A minibinder against a DUF669 domain-containing protein

The target was a DUF669 domain-containing protein from Candidatus Altiarchaeales archaeon WOR_SM1_86-2.

Target sequence: MDLGFEQLLAEHQQEFSEAEVFDNWMPPVGTYVVSITKFDSGQGSKNDMNLLWWKPTCMIEDVQLEINGKTFTIFYSTKACGIFKGAARVISEDATLNDIVEAHKVFEKSVGIVAEVEILITVAKNGKEYKNCYFRRILKTTASSADVDQAPVEGQAVEAPVDAPLPEPVEAPPVV

Starting binder sequence: SEEEEEEALYEALFNAFMFQLMGEFGISSEEAIEEVVELADNSKDAEEFLEKFEALVERLRAQQ

Folding the sequences together gives this model.
């Protein structure tokens, strides 16, 4: 019974469980329902700290598909803001959005959103095919997180409730 | 428009290059984006951008 090696494995378990495994998989060309399950953002390293990036992760939400539950990641950056602005407009349901701080905030609140996306192929001059993912419309938002419990309570053992206020969502379910 | 199509092509390539650097070589998002942006800034068009990226991949594979 070699408990020393198993102890060493256990010491690395949290780091291992937190490690990301990236691949370039995206679903085949088509239209899909996804949820945004994770969002990361940041800036470049010490060579260009003014370079910003955004990285939402999507999960396929269709129990009739074999790929249901598979995830894929999208990248945006400040070097090519058009697709980022387009995605933010869809997710916020604001076709006039033109403020990069607002676009960033839209994505910071995006985990839990259910949306329709389209996977398309671009063919490079060398004949290789590259997929992109475009948000097309929102199906479910998380905007209902505002002020959930203002139910009047009779038995008042109350001092002023002072929990930090939740951010107030500004989105309503859209009428398309 | 031709301008919108060129931007879409660059976005598609940019996204794919980021994935390949991060997925195949384990490069962090912060480092990958600087590499890809430097390639794009030093390229006159999408063809040159793709050629430079493929050369970078060959160099990184040789270091594994």
């Amino acid at each position: 019974m070699d408990l020393g090696f198993e102890q060493l494995l256990a010491e690395h378990q949290q780091e291992f469980s937190e490690a990301e495994v990236f691949d370039n998989w995206m679903p085949p060309v088509g239209t899909y329902v996804v949820s945004i399950t994770k969002f990361d953002s940041g800036q470049g390293s010490k060579n260009d700290m003014n370079l910003l990036w955004w990285k939402p992760t999507c999960m396929i939400e269709d129990v009739q598909l074999e790929i249901n539950g598979k995830t894929f990641t999208i990248f945006y950056s400040t070097k090519a803001c058009g697709i980022f602005k387009g995605a933010a407009r869809v997710i916020s349901e604001d076709a006039t959005l033109n403020d990069i701080v607002e676009a960033h905030k839209v994505f910071e609140k995006s985990v839990g959103i259910v949306a329709e996306v389209e996977i398309l192929i671009t063919v490079a001059k060398n004949g290789k095919e590259y997929k992109n993912c475009y948000f097309r419309r929102i199906l479910k938002t998380t905007a209902s997180s505002a002020d959930v419990d203002q139910a009047p309570v009779e038995g008042q053992a109350v001092e002023a409730p002072v929990d930090a206020p939740l951010p107030e969502p500004v989105e309503a379910p859209p009428v398309v | 428009s031709e301008e919108e199509e060129e931007e879409a092509l660059y976005e598609a390539l940019f996204n794919a290059f980021m994935f390949q650097l991060m997925g195949e070589f384990g490069i962090s998002s912060e480092e990958a984006i600087e590499e890809v942006v430097e390639l794009a800034d030093n390229s006159k068009d999408a063809e040159e951008f793709l050629e430079k990226f493929e050369a970078l991949v060959e160099r990184l594979r040789a270091q594994q």

All structures and outcomes described here were predicted by computation, and none was measured experimentally.

Against the starting binder, the mutations M18L, E34Q and E47A, one in each helix, were predicted to weaken binding. Originally, M18 had rested on target F75, E34 had hydrogen-bonded to the target loop at S45, N47 and D48, and E47 had formed a salt bridge with target K125. The mutant could not be placed reliably on the target, so its contacts offered no explanation. The starting binder remained the working design.

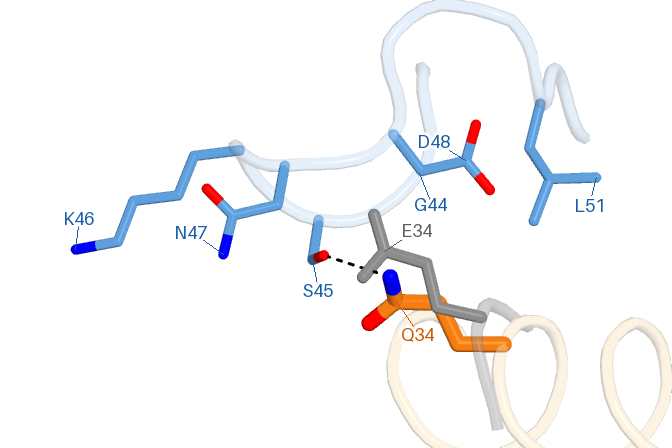
E34Q beside target G44 to D48 and L51, with the old side chain in gray, the new one in orange and target residues in blue. These views use one predicted model apiece and draw its polar contacts as dashes; the discussion ignores those that don't recur across predictions.

With L50A in helix 3, predicted binding was far tighter than that of the working design. The leucine had pressed against target N126, whereas the alanine only grazed A124, N126 and Y130. Elsewhere, binder F14 moved from target S77 to K79. A bulky hydrophobic group may have fitted poorly beside the polar N126 loop, and trimming it may have let the binder settle. L50A was carried forward.

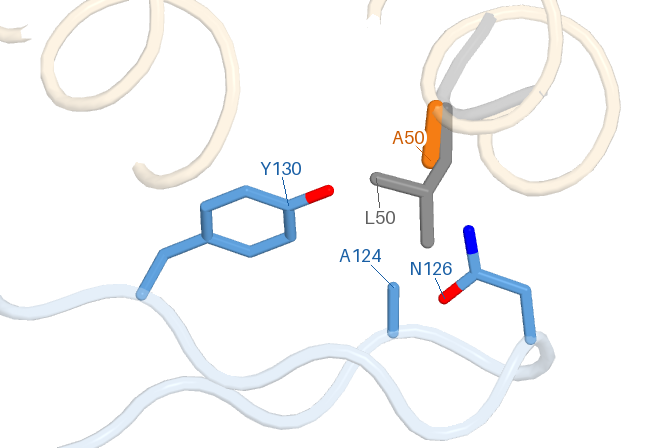
L50A near target A124, N126 and Y130, with the old binder superimposed on the new pose.

If tested, I33N in helix 2 would be expected to fall behind the working design. The isoleucine had lain against target L51 and W53. The asparagine kept W53 and hydrogen-bonded to target S77 and the L52 backbone, but binder N15 lost its bond to the backbone of target F75. The new bonds probably did not repay the cost of taking an amide out of water and into a hydrophobic patch. I33 was retained.

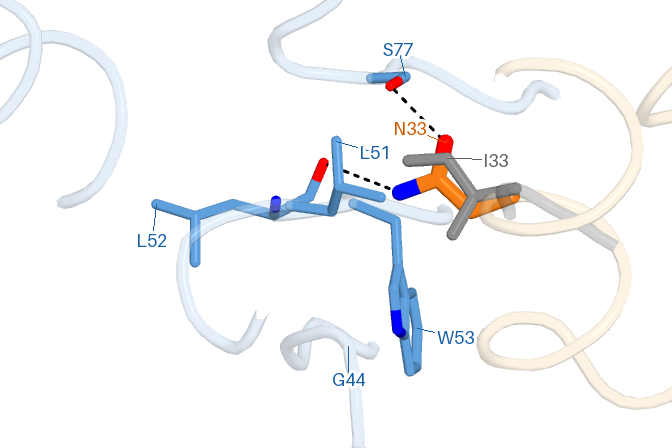
I33N among target L51, L52, W53 and S77.

Compared with the working design, E34D in helix 2 was predicted to leave binding about the same. The shorter acid kept the hydrogen bonds to target S45 and exchanged those to N47 and D48 for one to the K46 backbone, while binder E38 gained a salt bridge with K46. The loop seemed to accommodate either carboxylate, and the mutation was not kept.

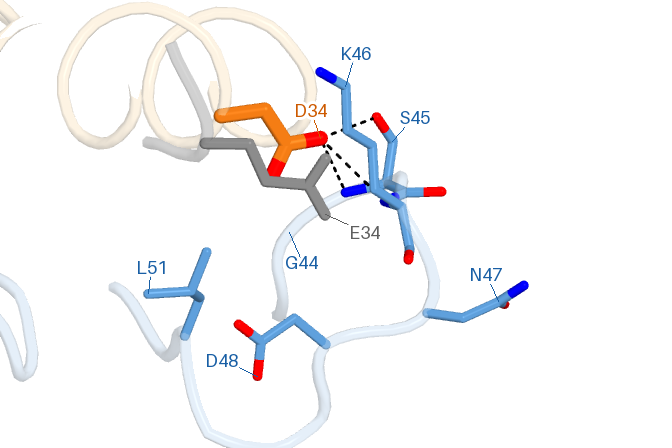
E34D beside target G44 to D48 and L51.

For L9M and M22Q, both in helix 1, modelled binding was far tighter than for the working design. L9 had only brushed target T122 and V123, but the longer, flexible methionine settled against T122. M22 had touched target F22, K55 and F75; the glutamine gave up F22, kept F75 and hydrogen-bonded to K55, a natural partner for an amide oxygen. Either change could have supplied the gain, and both were carried forward.

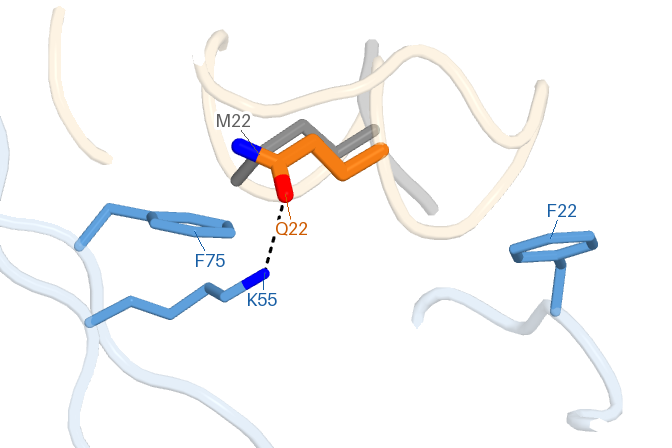
M22Q with target F22, K55 and F75.

A test of E34D on this new background would be expected to put it level with the working design. Both acids touched target G44 and K46 and bonded to the backbone of S45 and K46. The aspartate added a further bond to S45 without evident benefit, and E34 stayed.

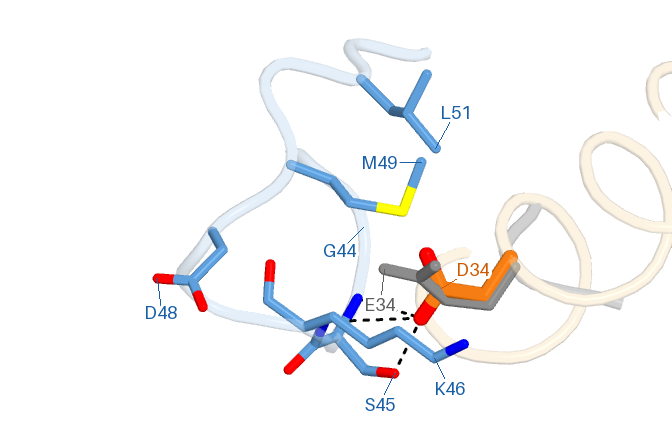
E34D near target G44, S45, K46, D48 and M49.

Relative to the working design, S29W in helix 2 was predicted to give a poorer binder. The serine had touched target W53 and hydrogen-bonded to K55. The tryptophan spread over W53, K55 and F75 without that bond, the binder shifted, and binder F19 lost contact with target N24 and T73. The indole was probably too large for the site, and it was discarded.

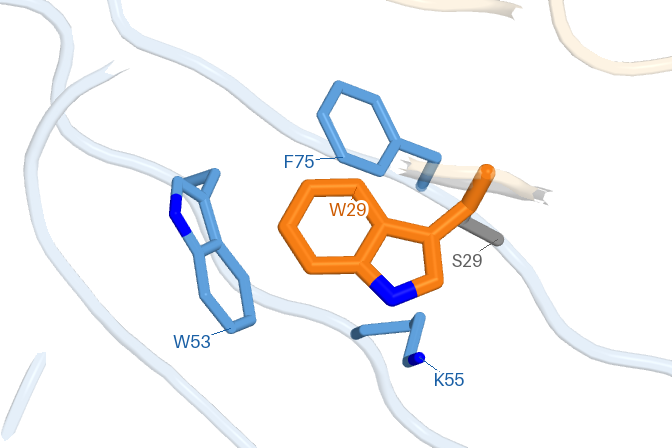
S29W with target W53, K55 and F75, the old binder overlaid on the new pose.

With A12K, A40Y and E51D, the binder was computed to hold more tightly than the working design. In helix 1, K12 preserved the alanine's contact with target T122 and its backbone bond to N132. In helix 2, Y40 reached target K79, where alanine had made no lasting contact; an aromatic ring can lie well along a lysine's hydrocarbon stem. In helix 3, D51 hydrogen-bonded to target N126, which the glutamate had scarcely met. Binder E6 also gained a salt bridge with target K125. No single mutation could be credited, and all three were kept.

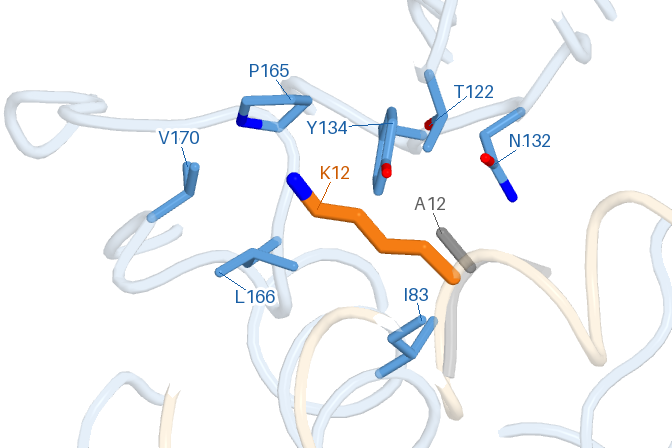
A12K near target I83, T122, N132 and Y134.

Were E34D tested in this setting, it would be expected to match the working design. The aspartate touched target K46 instead of S45 but kept the glutamate's hydrogen bond to the K46 backbone. That shared bond may explain why chain length mattered so little, and the glutamate was left in place.

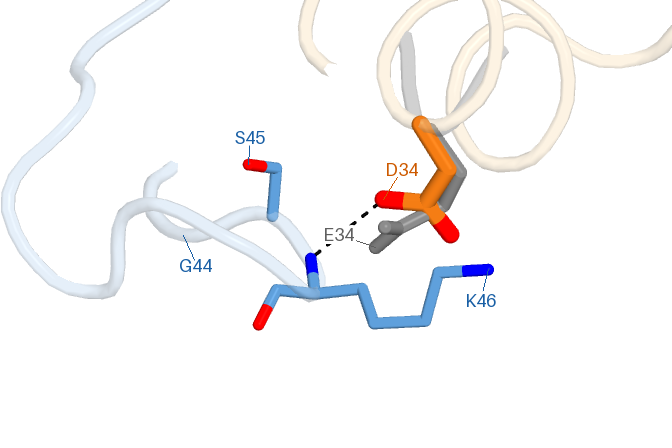
E34D with target G44, S45 and K46.

Against the working design, A8G and K12R in helix 1, with G26A in the following loop, were predicted to leave affinity essentially unchanged. Position 8 had no stable contact in either form. R12 lost target T122 but kept the bond to N132, which was made through the binder's backbone. A26 traded the glycine's backbone bond to target N24 for contact with F22. The changes may have been minor or may have cancelled, and none was adopted.

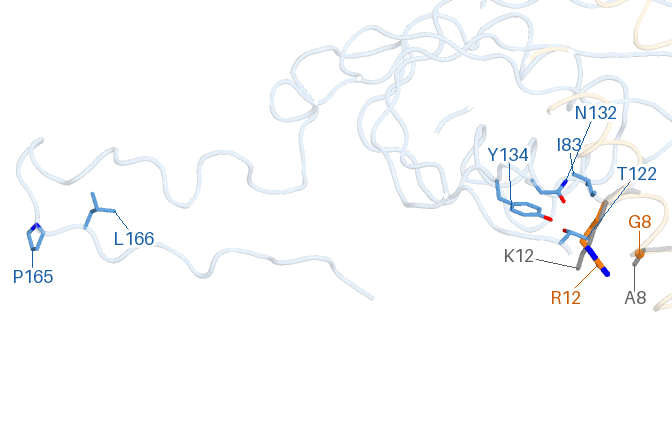
K12R and A8G with target I83, T122, N132 and Y134.

With E24D in helix 1 and S29T in helix 2, predicted affinity was on par with the working design. Either acid at position 24 merely skimmed target N24 and M26. Threonine retained the serine's hydrogen bond to target K55 and touched W53 and F75, suggesting that the site had room for an extra methyl group. Neither mutation was kept.

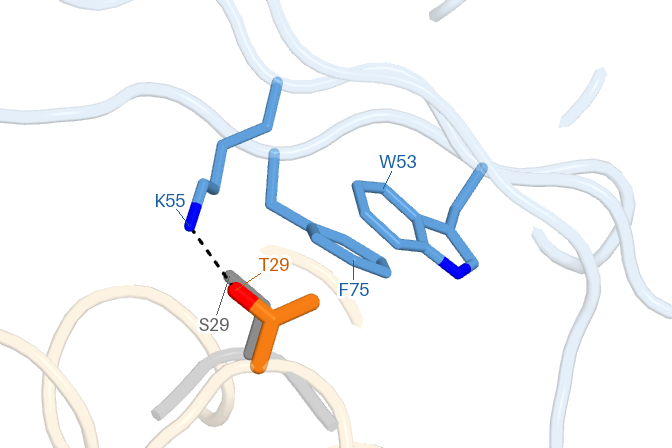
S29T beside target W53, K55 and F75.

If tested, Y40Q with E47R would be expected to finish even with the working design. The glutamine largely lost the tyrosine's contact with target K79, although binder V37 now reached that lysine. R47 lay against target K125, as the glutamate had, and also touched N126. Tolerance of this charge reversal suggested that an acid at position 47 was not essential. The working design stood.

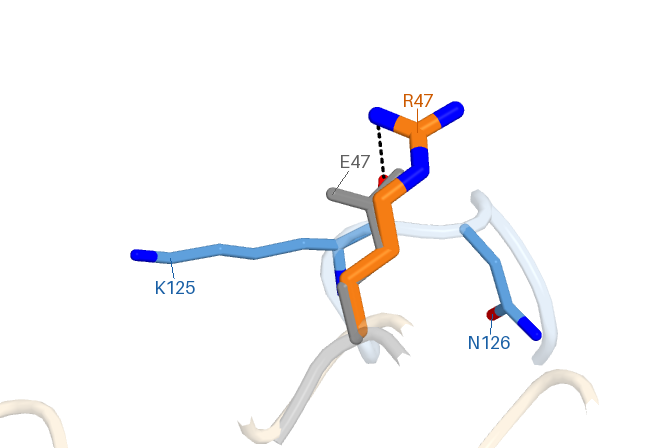
E47R next to target K125 and N126.

Compared with the working design, F19Q in helix 1, with D51Q and E54D in helix 3, was predicted to give a far poorer binder. F19 had nestled among target M26, P27, F72, I119, K131 and C133, whereas the glutamine only hydrogen-bonded to T73. Q51 lost the bond to target N126, while D54 kept a bond to Y130 and gained one to N126 and a salt bridge with K128. Emptying a largely hydrophobic pocket was a plausible cause, though not an isolated one, and the design was dropped.

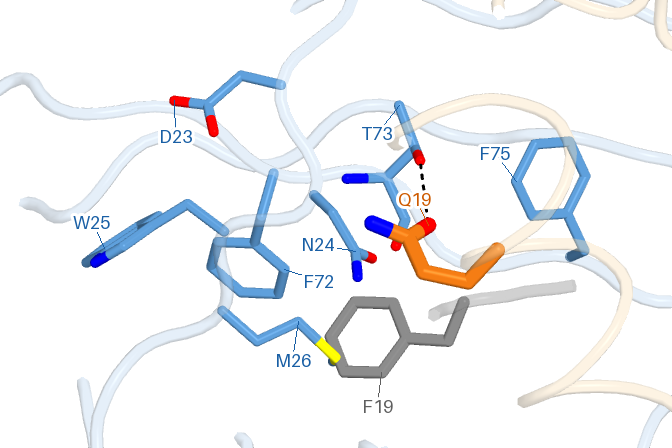
F19Q among target D23 to M26, F72, T73 and F75.

With A16G in helix 1 and A50L in helix 3, modelled binding was far looser than in the working design. Glycine removed the methyl group that had rested on target Y130, and it also tends to destabilize helices. The leucine pressed on target A124, N126 and Y130, which alanine had only grazed, and binder E6 lost its salt bridge with target K125. Crowding at position 50 would agree with the earlier L50A result, but A16G may have contributed. Both alanines stayed.

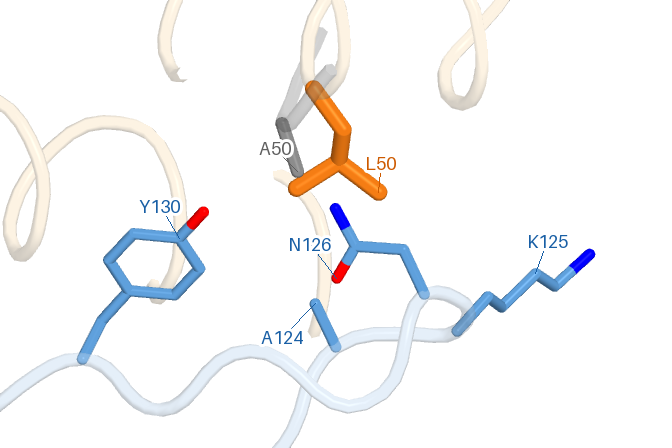
A50L beside target A124, K125, N126 and Y130.

In a test, F25S at the end of helix 1 would be expected to trail the working design by a wide margin. Both side chains made only glancing contact with target N24, so local contacts did not explain the loss. Farther away, binder E11 lost its bonds to the backbone of target G82 and I83. The phenylalanine may have supported the binder's own fold, and it was retained.

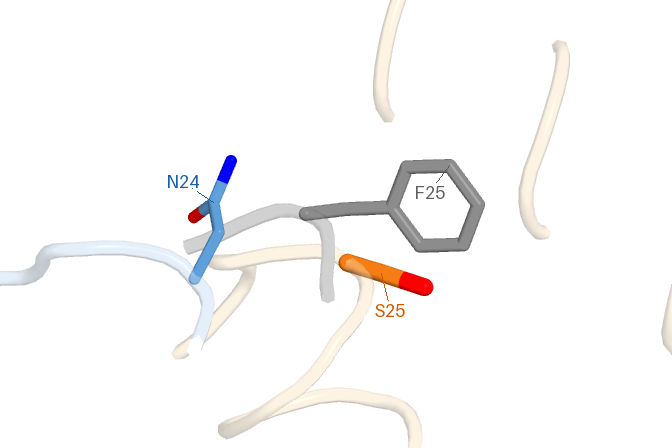
F25S near target N24.

Relative to the working design, M18V and G23F in helix 1, with E34H in helix 2, were predicted to weaken binding greatly. V18 still touched target F75. F23 met target N24 but lost the glycine's backbone-to-backbone bond with W25, and H34 touched target K46 without the glutamate's hydrogen bond. Binder F19 also lost target P27, F72 and I119. Bulk at position 23 may have pried it away, but the mutations were not separated, and all were discarded.

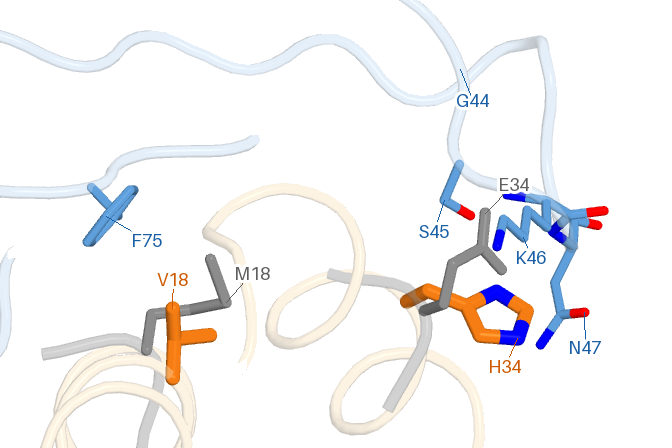
E34H and M18V with target G44 to N47 and F75.

For F19E, E34R and Y40W, computed binding was much looser than for the working design. E19, like the earlier glutamine, left the phenylalanine's pocket and hydrogen-bonded to target T73. R34 lost the bond to the target K46 backbone and hardly reached S45, while W40 kept contact with target K79. The whole binder shifted. The result fitted a need for a hydrophobic residue at 19, an acid at 34, or both, and nothing was carried forward.

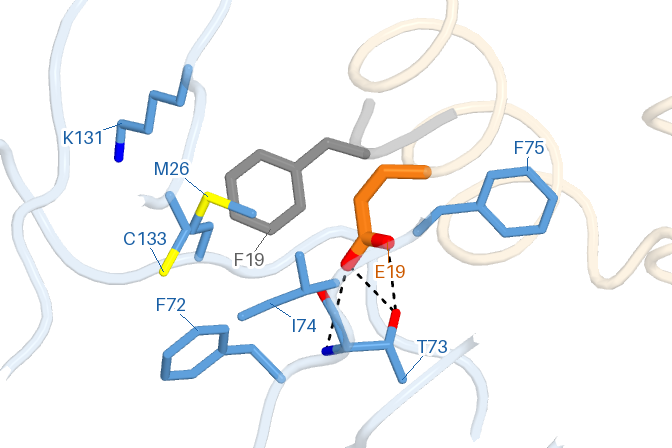
F19E among target M26, F72, T73, K131 and C133.

If tested, G26W in the loop with A50M in helix 3 would be expected to come out far behind the working design. The tryptophan lay against target D23 and N24 and, like the glycine, hydrogen-bonded to N24. The methionine leaned on target A124 more firmly than alanine had. Meanwhile binder M9 lost target T122, and binder E11 lost its bonds to target G82 and I83. Added bulk at either site may have disturbed helix 1, and the design was set aside.

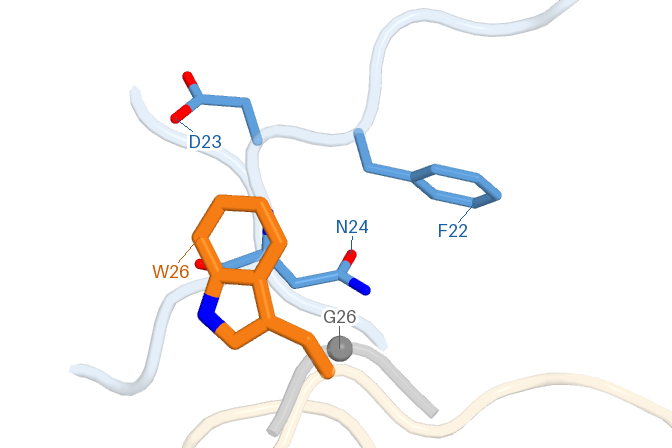
G26W beside target F22, D23 and N24.

The best design overall therefore carried L9M, A12K, M22Q, A40Y, L50A and E51D. It was predicted to bind far better than the starting binder, and its interface was modelled with confidence.

Final binder sequence: SEEEEEEAMYEKLFNAFMFQLQGEFGISSEEAIEEVVELYDNSKDAEEFADKFEALVERLRAQQ

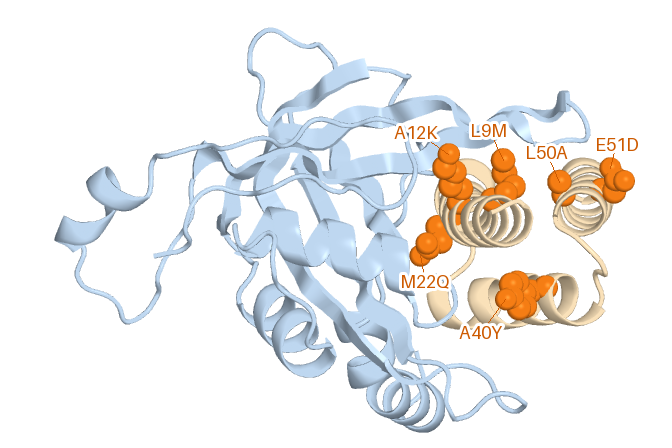
The final complex, with the target in pale blue, the binder in pale orange and side chains that differ from the start as orange spheres.

The predictions favored a binder whose first helix carried much of the interface: F19 in the hydrophobic pocket around target M26, F72 and I119, F14 and M18 on target F75, and L13, A16 and F17 on target Y130. Binder E11, N15 and G23 added hydrogen bonds to the target's backbone. In helix 2, they favored a small hydroxyl side chain at 29 for target K55, a hydrophobic one at 33 for W53, and an acid of either length at 34 for the K46 loop. In helix 3, alanine at 50 gave the only gain traced to a single mutation. M9 with Q22, and K12 with Y40 and D51, were favored as groups.

The predictions argued against bulk at 29 or 50, a polar amide at 33, and replacing binder F25 with serine, even though it scarcely met the target. Polar residues at 19 and large ones at 23 or 26 also fared badly, though only in combination with other mutations. New hydrogen bonds did not rescue the designs that gave up hydrophobic side chains at 19 or 33.